Reshaping a nanobody against a bacterial response regulator

The target is a putative response regulator from bacteria, possibly a single domain of it: MHGPLLLDTVARRAQLNGEPLDLAAREWAVLEVLLARVEKIVSKEAIIQAVANWGEELTPNAIEVYVSRLRAKLEPAGVKIRTVRGFGYMLEEFKEKKAGR

The starting nanobody, numbered sequentially along its chain: QVQLQESGGGLVQAGGSLRLSCAKSGRSSSTNSMGWFRQAPGKEREFVAAINWSDGDTNYADSVKGRFTILRDKGMNTAYLQMNSLEPEDTAVYYCAAMQLPSSGYYRIIFWGQGTQVTVSS

Co-folded model of the target and the binder:
């Protein structure tokens, strides 16, 4: 009935399991894009289009780095970003992770 | 712009009841839910209850389940939190939130209210 991830878009702060989650600006932006489309595949290009500043050129490799960093921070709480090879990334619907982590 | 106005807070004896209201004014295309969070001194703001605006589906924190009920009145554009069997540990500032819940367990807060104090005396 409850979940681990809260994004406060007013304060631009996040919580994981009720504790502050430290996200860099790019990590926040990528996570917001994925969160808007839970269970939907989002291509690297779509992520770039959504998060790049005006005139900024982000590479697909940069998106891979941001997703890797997000995974490291989120996976311990059971929040999973799946790579769908050849297509992009998907934030999976939350399923409660077993205790002991 | 959206504005959230809470009311109904106050001082109550343990075992008592209070009903909080949150009136929403203004427009937002990105919110699909309203809910309540609370913050005790020195703690992070924690989830209490949420209701999906269109279908009325509800979620509760384990600590309040069975004691608190979230309700909505679509005509008044208002969410309510009925709090029964109040305990001293329920003492906190309660914040109304307008939010997007894209999935169970993911909370995207778009707007906060200003908060209303609830104090439960032993």
């Amino acid at each position: 009935m409850h979940g681990p991830l809260l994004l406060d878009t007013v304060a631009r702060r996040a919580q994981l399991n009720g504790e502050p989650l430290d996200l860099a600006a790019r990590e926040w932006a990528v996570l917001e894009v994925l969160l808007a489309r839970v269970e939907k595949i989002v291509s690297k290009e779509a992520i770039i289009q959504a998060v790049a500043n005006w005139g900024e050129e982000l590479t697909p490799n940069a998106i891979e780095v941001y997703v890797s960093r997000l995974r490291a921070k989120l996976e311990p709480a059971g929040v999973k970003i799946r790579t769908v090879r050849g297509f992009g990334y998907m934030l999976e619907e939350f399923k409660e992770k077993k205790a002991g982590r | 712009q959206v504005q959230l106005q809470e009311s109904g807070g106050g001082l109550v004896q343990a075992g008592g009841s209070l009903r909080l209201s949150c009136a929403k004014s203004g427009r937002s295309s990105s919110t699909n839910s309203m809910g309540w969070f609370r913050q005790a001194p020195g703690k992070e703001r924690e989830f209490v209850a949420a209701i999906n605006w269109s279908d009325g589906d509800t979620n509760y924190a384990d600590s309040v389940k069975g004691r608190f009920t979230i309700l909505r009145d679509k005509g008044m554009n208002t969410a309510y939190l009925q709090m029964n069997s109040l305990e001293p540990e329920d003492t906190a500032v309660y914040y109304c939130a307008a939010m997007q819940l894209p999935s169970s367990g993911y909370y995207r807060i778009i707007f906060w209210g200003q908060g209303t104090q609830v104090t439960v005396s032993s």

All structures and binding effects described here were computed, and none was measured.

1. The first step, I110L in the binder's CDR3, made predicted binding stronger. Like the isoleucine before it, Leu110 only grazed the target's Thr9 and Val10, while the binder's Arg108 stopped packing against Thr9. These contacts do not explain the gain. The variant became the incumbent, the design against which new substitutions were compared.

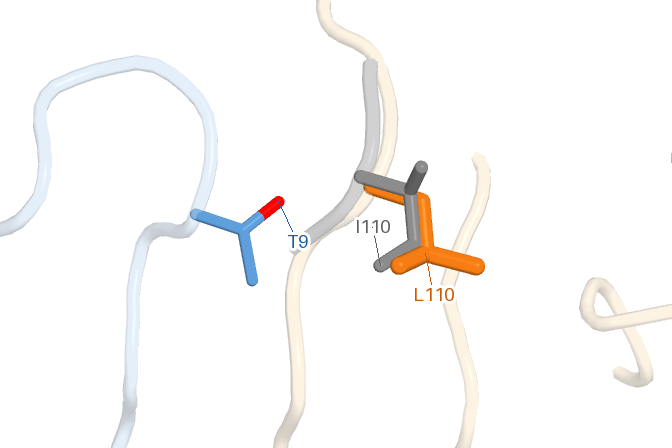
I110L beside the target's Thr9, with the old side chain in gray, the new one in orange and target residues in blue. Only one of the repeated predictions is pictured each time, with dashes for its possible hydrogen bonds; the text follows the consensus of the predictions, so the two can differ.

2. With S103G+Y107N in CDR3, predicted binding was much weaker, and the model could not place the nanobody with confidence. In the incumbent, Ser103 lay against the target's Glu93, and Tyr107 packed on the target's Leu6 while forming backbone hydrogen bonds with Leu5 and Leu7. A flexible glycine and a small polar asparagine may have given that strand pairing too little support. Neither was kept.

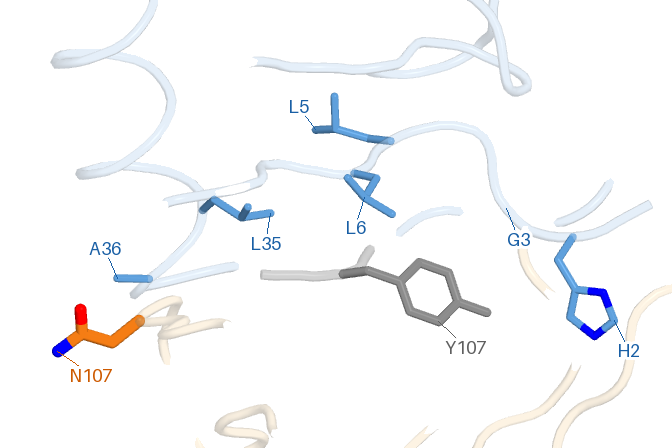
Y107N, superimposed on the earlier design's pose, near the target's Leu5 and Leu6.

3. S104P left predicted binding essentially unchanged. Serine and proline alike only brushed the target's Phe94, so this CDR3 position apparently tolerated a rigid ring. The binder's Ser103 gained contact with the target's Val38, and Arg108 with Glu32, but the incumbent stayed.

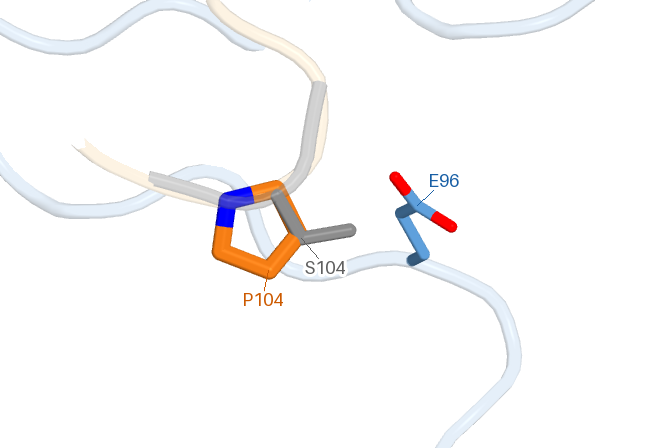
S104P and the target's Glu96.

4. G105T+Y107S was computed to be highly unfavorable and gave no reliable pose. Both original CDR3 residues had hydrogen-bonded through their backbones to the target's Leu5. Threonine's branched side chain restricts the backbone far more than glycine does, and serine offers little to replace an aromatic ring against the target's Leu6. Either could have upset the pairing, and both were dropped.

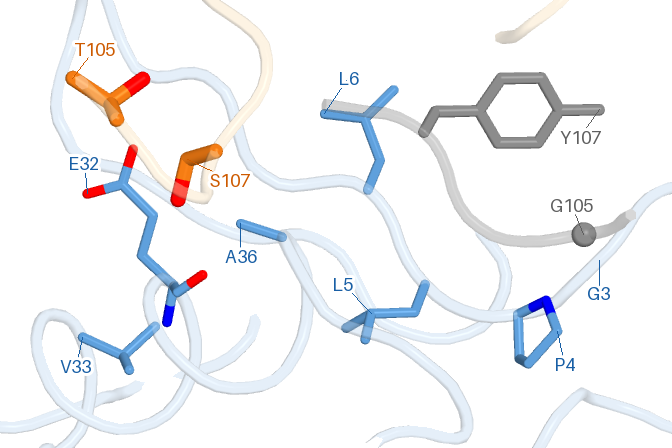
G105T+Y107S, overlaid on the earlier design's pose, with the target's Pro4, Leu5 and Leu6.

5. Predicted binding fell sharply with G105Y+Y106F+F111R, all in CDR3. Tyr105 reached the target's Gly3, Phe94 and Glu96 but lost glycine's backbone bond to Leu5. Phe106 stayed in the hydrophobic pocket formed by the target's Leu5, Leu35, Val38, Val79, Leu91 and Phe94, yet without a hydroxyl it lost the hydrogen bond to the Glu92 backbone. Position 111 remained peripheral. The two missing bonds plausibly outweighed the new contacts, and the incumbent stood.

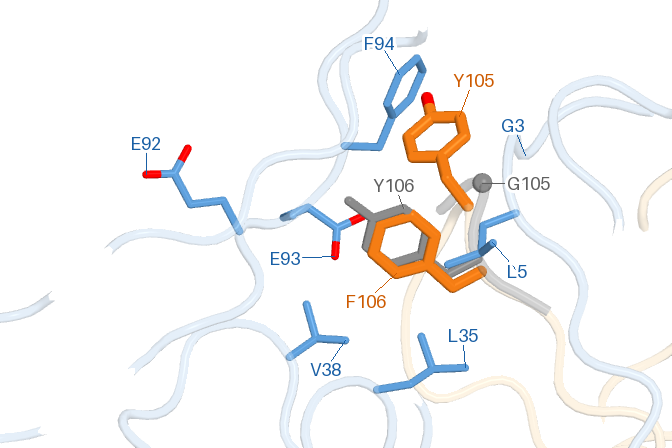
G105Y+Y106F among the target's Gly3, Leu5, Leu35, Val38, Glu92 and Phe94.

6. S104P+R108L was computed to be favorable and became the incumbent. Arg108 had formed a salt bridge with the target's Glu32 and packed on Leu35. Leucine gave up the charge pair and nestled against Thr9, Leu35 and Ala36, while Pro104 still hardly met the target. Since S104P alone had been neutral, R108L probably supplied the gain, suggesting that nonpolar packing suits this spot better than a salt bridge.

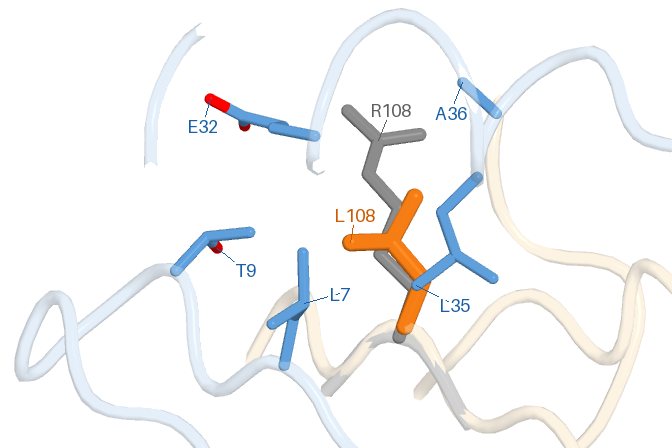
R108L with the target's Leu7, Thr9, Glu32, Leu35 and Ala36.

7. For N59L+Y106M+Y107K, predicted binding was far weaker. Position 59, in CDR2, lost touch with the target's His2. Met106 reached less of the pocket than tyrosine had and made no bond to Glu92, while Lys107 kept the strand pairing but lost its contacts with His2. The framework's Glu44 and Arg45 also let go of the target's Pro20 and Gln15. Flexible chains seem poor stand-ins for these two rings, though the blame cannot be divided. The variant was discarded.

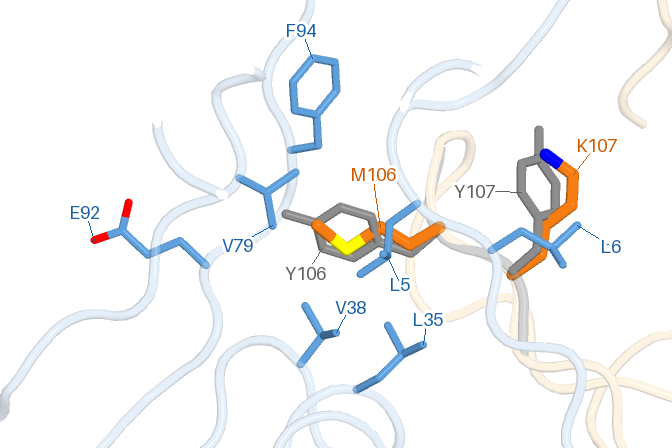
Y106M+Y107K near the target's Leu5, Leu6, Leu35, Val38, Glu92 and Phe94.

8. S28N+S30R, in CDR1, strengthened predicted binding, and both were carried forward. Neither serine had made a lasting contact, and Asn28 made none either. Arg30, however, formed a salt bridge with the target's Glu32, the partner given up in step 6, and the binder's Gln100 gained packing on Ala36. Supplying the positive charge from another loop may have helped, although the two substitutions were not tested separately.

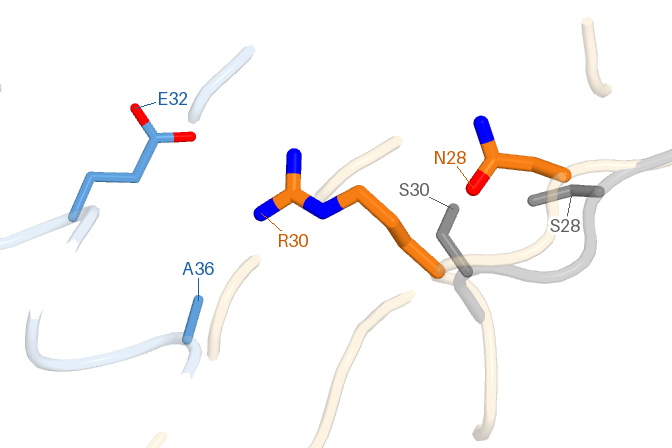
S28N+S30R with the target's Glu32 and Ala36.

9. On its own, G105L was computed to be unfavorable, so glycine stayed. Leucine touched the target's Met1, Gly3 and Phe94, but the backbone hydrogen bond to Leu5 disappeared, as it had with tyrosine. The likely reason is that this bond needs a backbone shape or close approach that glycine most easily allows.

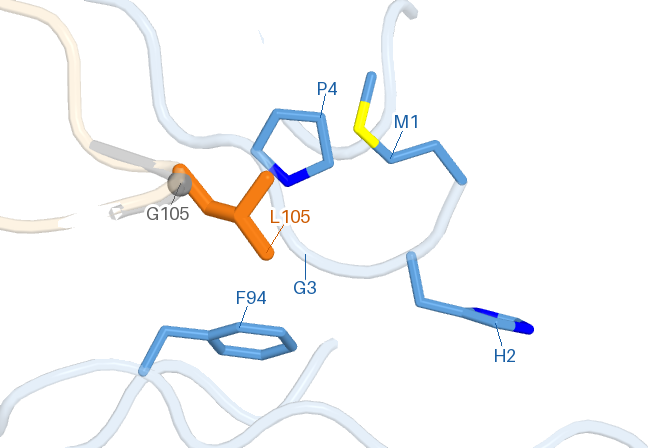
G105L beside the target's Met1, Gly3, Pro4 and Phe94.

10. P102L in CDR3 made no appreciable difference to predicted binding and was not adopted. Proline had packed on the target's Leu35 and Val38, whereas leucine reached only Leu35. The binder's Phe47 and Tyr107 gained contact with the target's Pro4, while several contacts vanished, including Arg30's salt bridge. Gains and losses may have balanced, which also cautions against treating that bridge as essential.

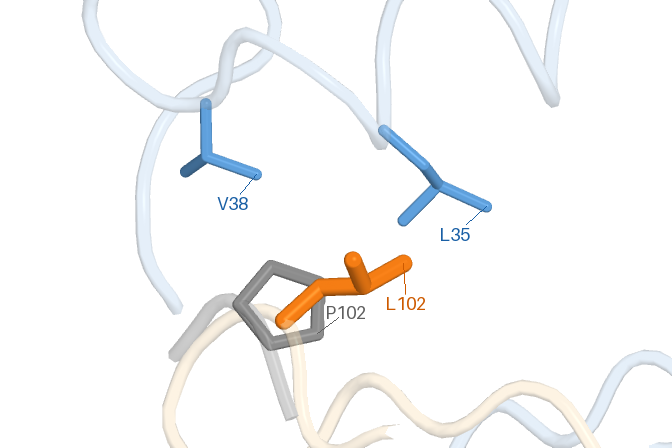
P102L with the target's Leu35 and Val38.

11. Q100F+P102D+Y107D weakened predicted binding drastically, leaving no trustworthy pose. In the incumbent's CDR3, Gln100 had hydrogen-bonded to the backbone of the target's Ala36, a bond that phenylalanine's side chain cannot make. Pro102 and Tyr107 had rested on largely nonpolar surfaces, where an aspartate would probably pay heavily for shedding its water. All three were rejected.

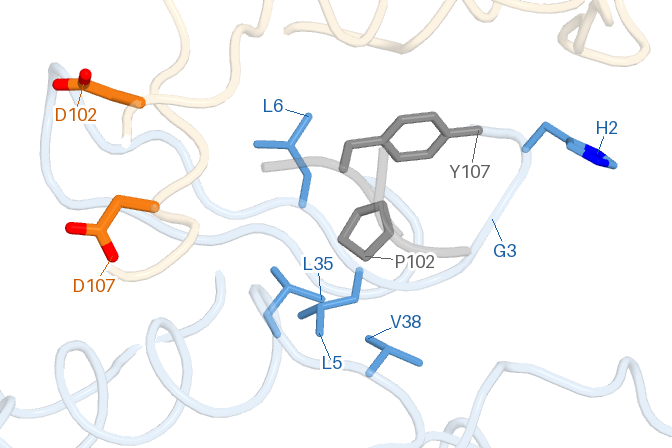
P102D+Y107D, placed on the earlier design's pose, near the target's Leu5, Leu6, Leu35 and Val38.

12. Predicted binding was stronger with T31V+L101S+F111L, which became the incumbent. Positions 31 in CDR1 and 101 in CDR3 had no persistent target contact before or after, and position 111 only skimmed the target's Val10. Elsewhere, Tyr107 gained packing on the target's Pro4 and Leu108 on Glu32, while a few other contacts faded. An indirect effect on loop shape is possible, but the contacts offer no clear explanation.

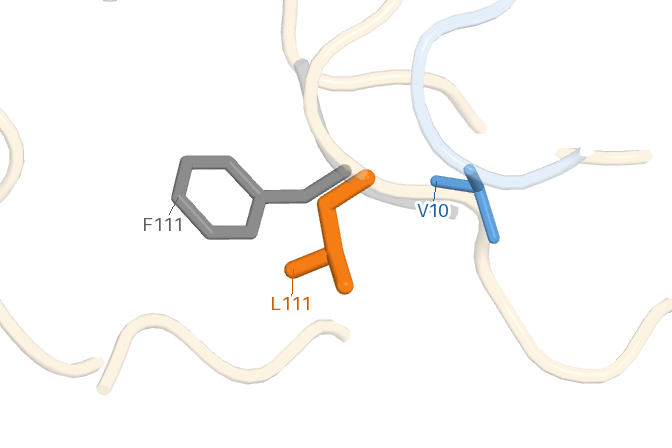
F111L and the target's Val10.

13. R30K+P104V+Y107F was computed to be unfavorable and was set aside. Lys30 retained a positive charge but not the salt bridge to the target's Glu32, perhaps because lysine is shorter than arginine. Phe107 preserved the backbone bonds and packed on the target's Leu6 instead of Pro4, while Val104 remained at the margin. Even conservative changes shifted the contacts, though no single one can be held responsible.

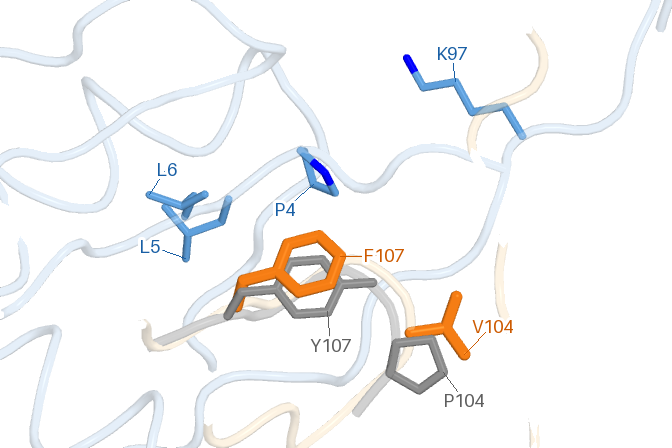
P104V+Y107F with the target's Pro4, Leu5, Leu6 and Lys97.

14. P102S+Y106F+Y107L produced much weaker predicted binding, and the incumbent held. Ser102 exchanged packing on the target's Leu35 and Val38 for hydrogen bonds to their backbones. Phe106 again lacked the bond to Glu92, and Leu107 kept the strand pairing while moving from Pro4 to His2 and Leu6. As in step 7, the framework lost its hold on the target's Pro20 and Gln15, hinting that CDR3 changes can shift how the whole nanobody sits.

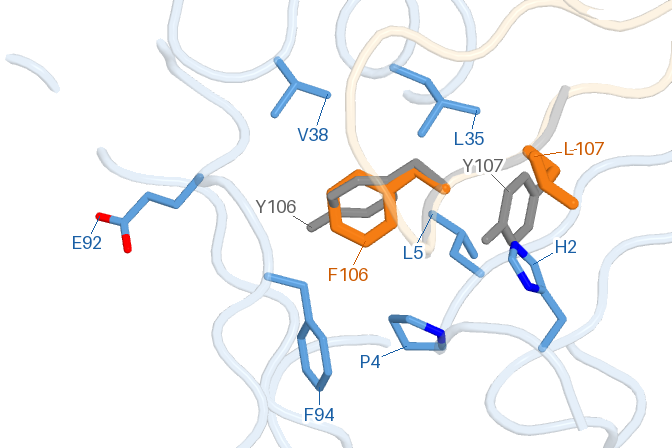
Y106F+Y107L among the target's His2, Pro4, Leu5, Leu35, Val38 and Glu92.

15. The combination R30Y+Q100D+L108V was computed to be strongly unfavorable. Tyr30 lost the salt bridge, and Asp100 lost glutamine's faint contact with the target's Ala36. The shorter Val108 touched only Leu35, where leucine had spanned the target's Leu7, Thr9 and Glu32. New bonds from the binder's Asp62 and Lys65 to the target's His2 evidently did not compensate, and nothing was retained.

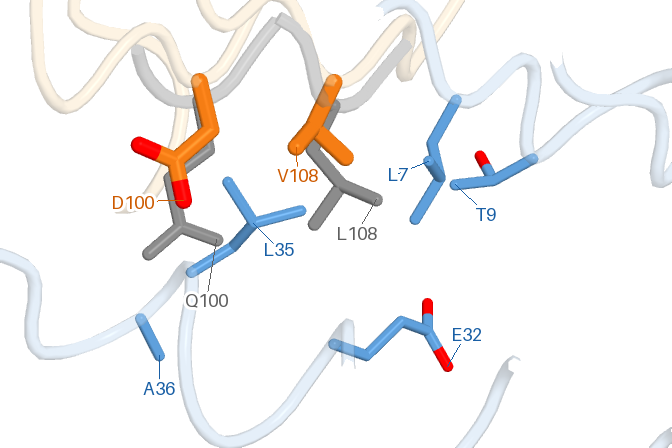
Q100D+L108V with the target's Leu7, Thr9, Glu32, Leu35 and Ala36.

16. With S103N+G105E, predicted binding dropped steeply, and the incumbent remained. Asn103 packed on the target's Glu93 rather than Val38. Glu105 bonded to the backbone of the target's Gly3 and touched Phe94, but the backbone bond to Leu5 was lost once more. This fits the idea that a side chain at 105 disturbs the strand pairing, whatever its chemistry.

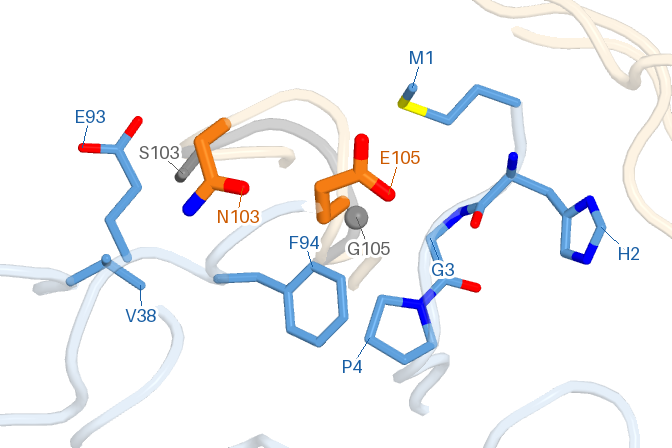
S103N+G105E near the target's Gly3, Pro4, Val38, Glu93 and Phe94.

17. L108D+L110W was computed to be very unfavorable, with no dependable pose, and was not kept. Leu108 had packed on the target's Leu7, Thr9 and Glu32, so aspartate would remove nonpolar contact and bring a negative charge close to another. Tryptophan may also have been too bulky at 110, where leucine had only grazed the target's Thr9 and Val10.

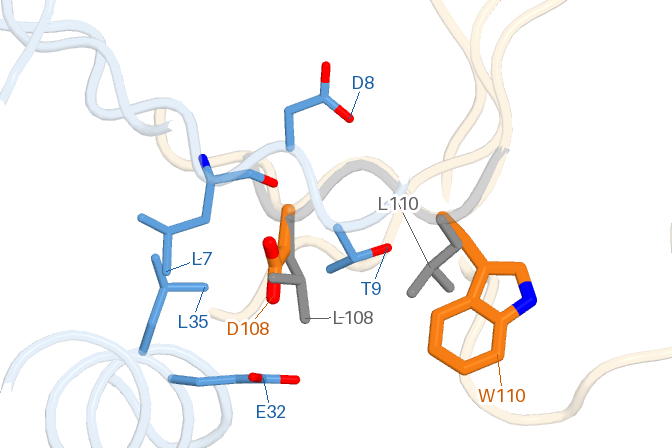
L108D+L110W, set on the earlier design's pose, with the target's Leu7, Asp8, Thr9, Glu32 and Leu35.

The best design overall came from step 12 and carried S28N+S30R+T31V+L101S+S104P+R108L+I110L+F111L. Its modelled interface was confident, and its predicted binding was far stronger than the starting nanobody's.

Final sequence: QVQLQESGGGLVQAGGSLRLSCAKSGRNSRVNSMGWFRQAPGKEREFVAAINWSDGDTNYADSVKGRFTILRDKGMNTAYLQMNSLEPEDTAVYYCAAMQSPSPGYYLILLWGQGTQVTVSS

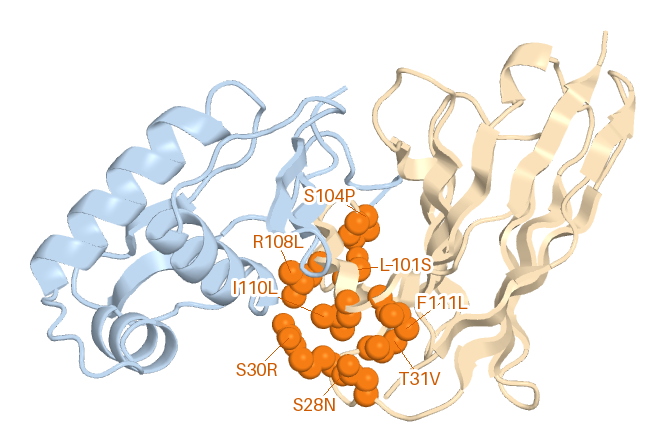
The final complex, with the target in pale blue, the binder in pale orange and side chains that differ from the start as orange spheres.

For this target, the predictions favor a CDR3 that pairs with the strand running from Leu5 to Thr9, through the backbones of the binder's Gly105, Tyr107 and Ile109. They favor glycine at 105 and tyrosine at 106, whose ring fills the hydrophobic pocket while its hydroxyl reaches the target's Glu92 backbone. Every variant replacing Tyr106 or Tyr107 fared worse, although each carried other changes too.

Around that core, the predictions favor leucine at binder position 108, proline or leucine at 102 against the target's Leu35 and, more tentatively, arginine at 30 facing Glu32. The binder's Phe37, Glu44, Arg45, Phe47 and Trp112 extend the interface onto the framework. The computed results argue against adding a side chain at 105, removing either tyrosine, or placing acidic residues at 102, 107 or 108, and they suggest that extra contacts seldom repay a lost backbone hydrogen bond.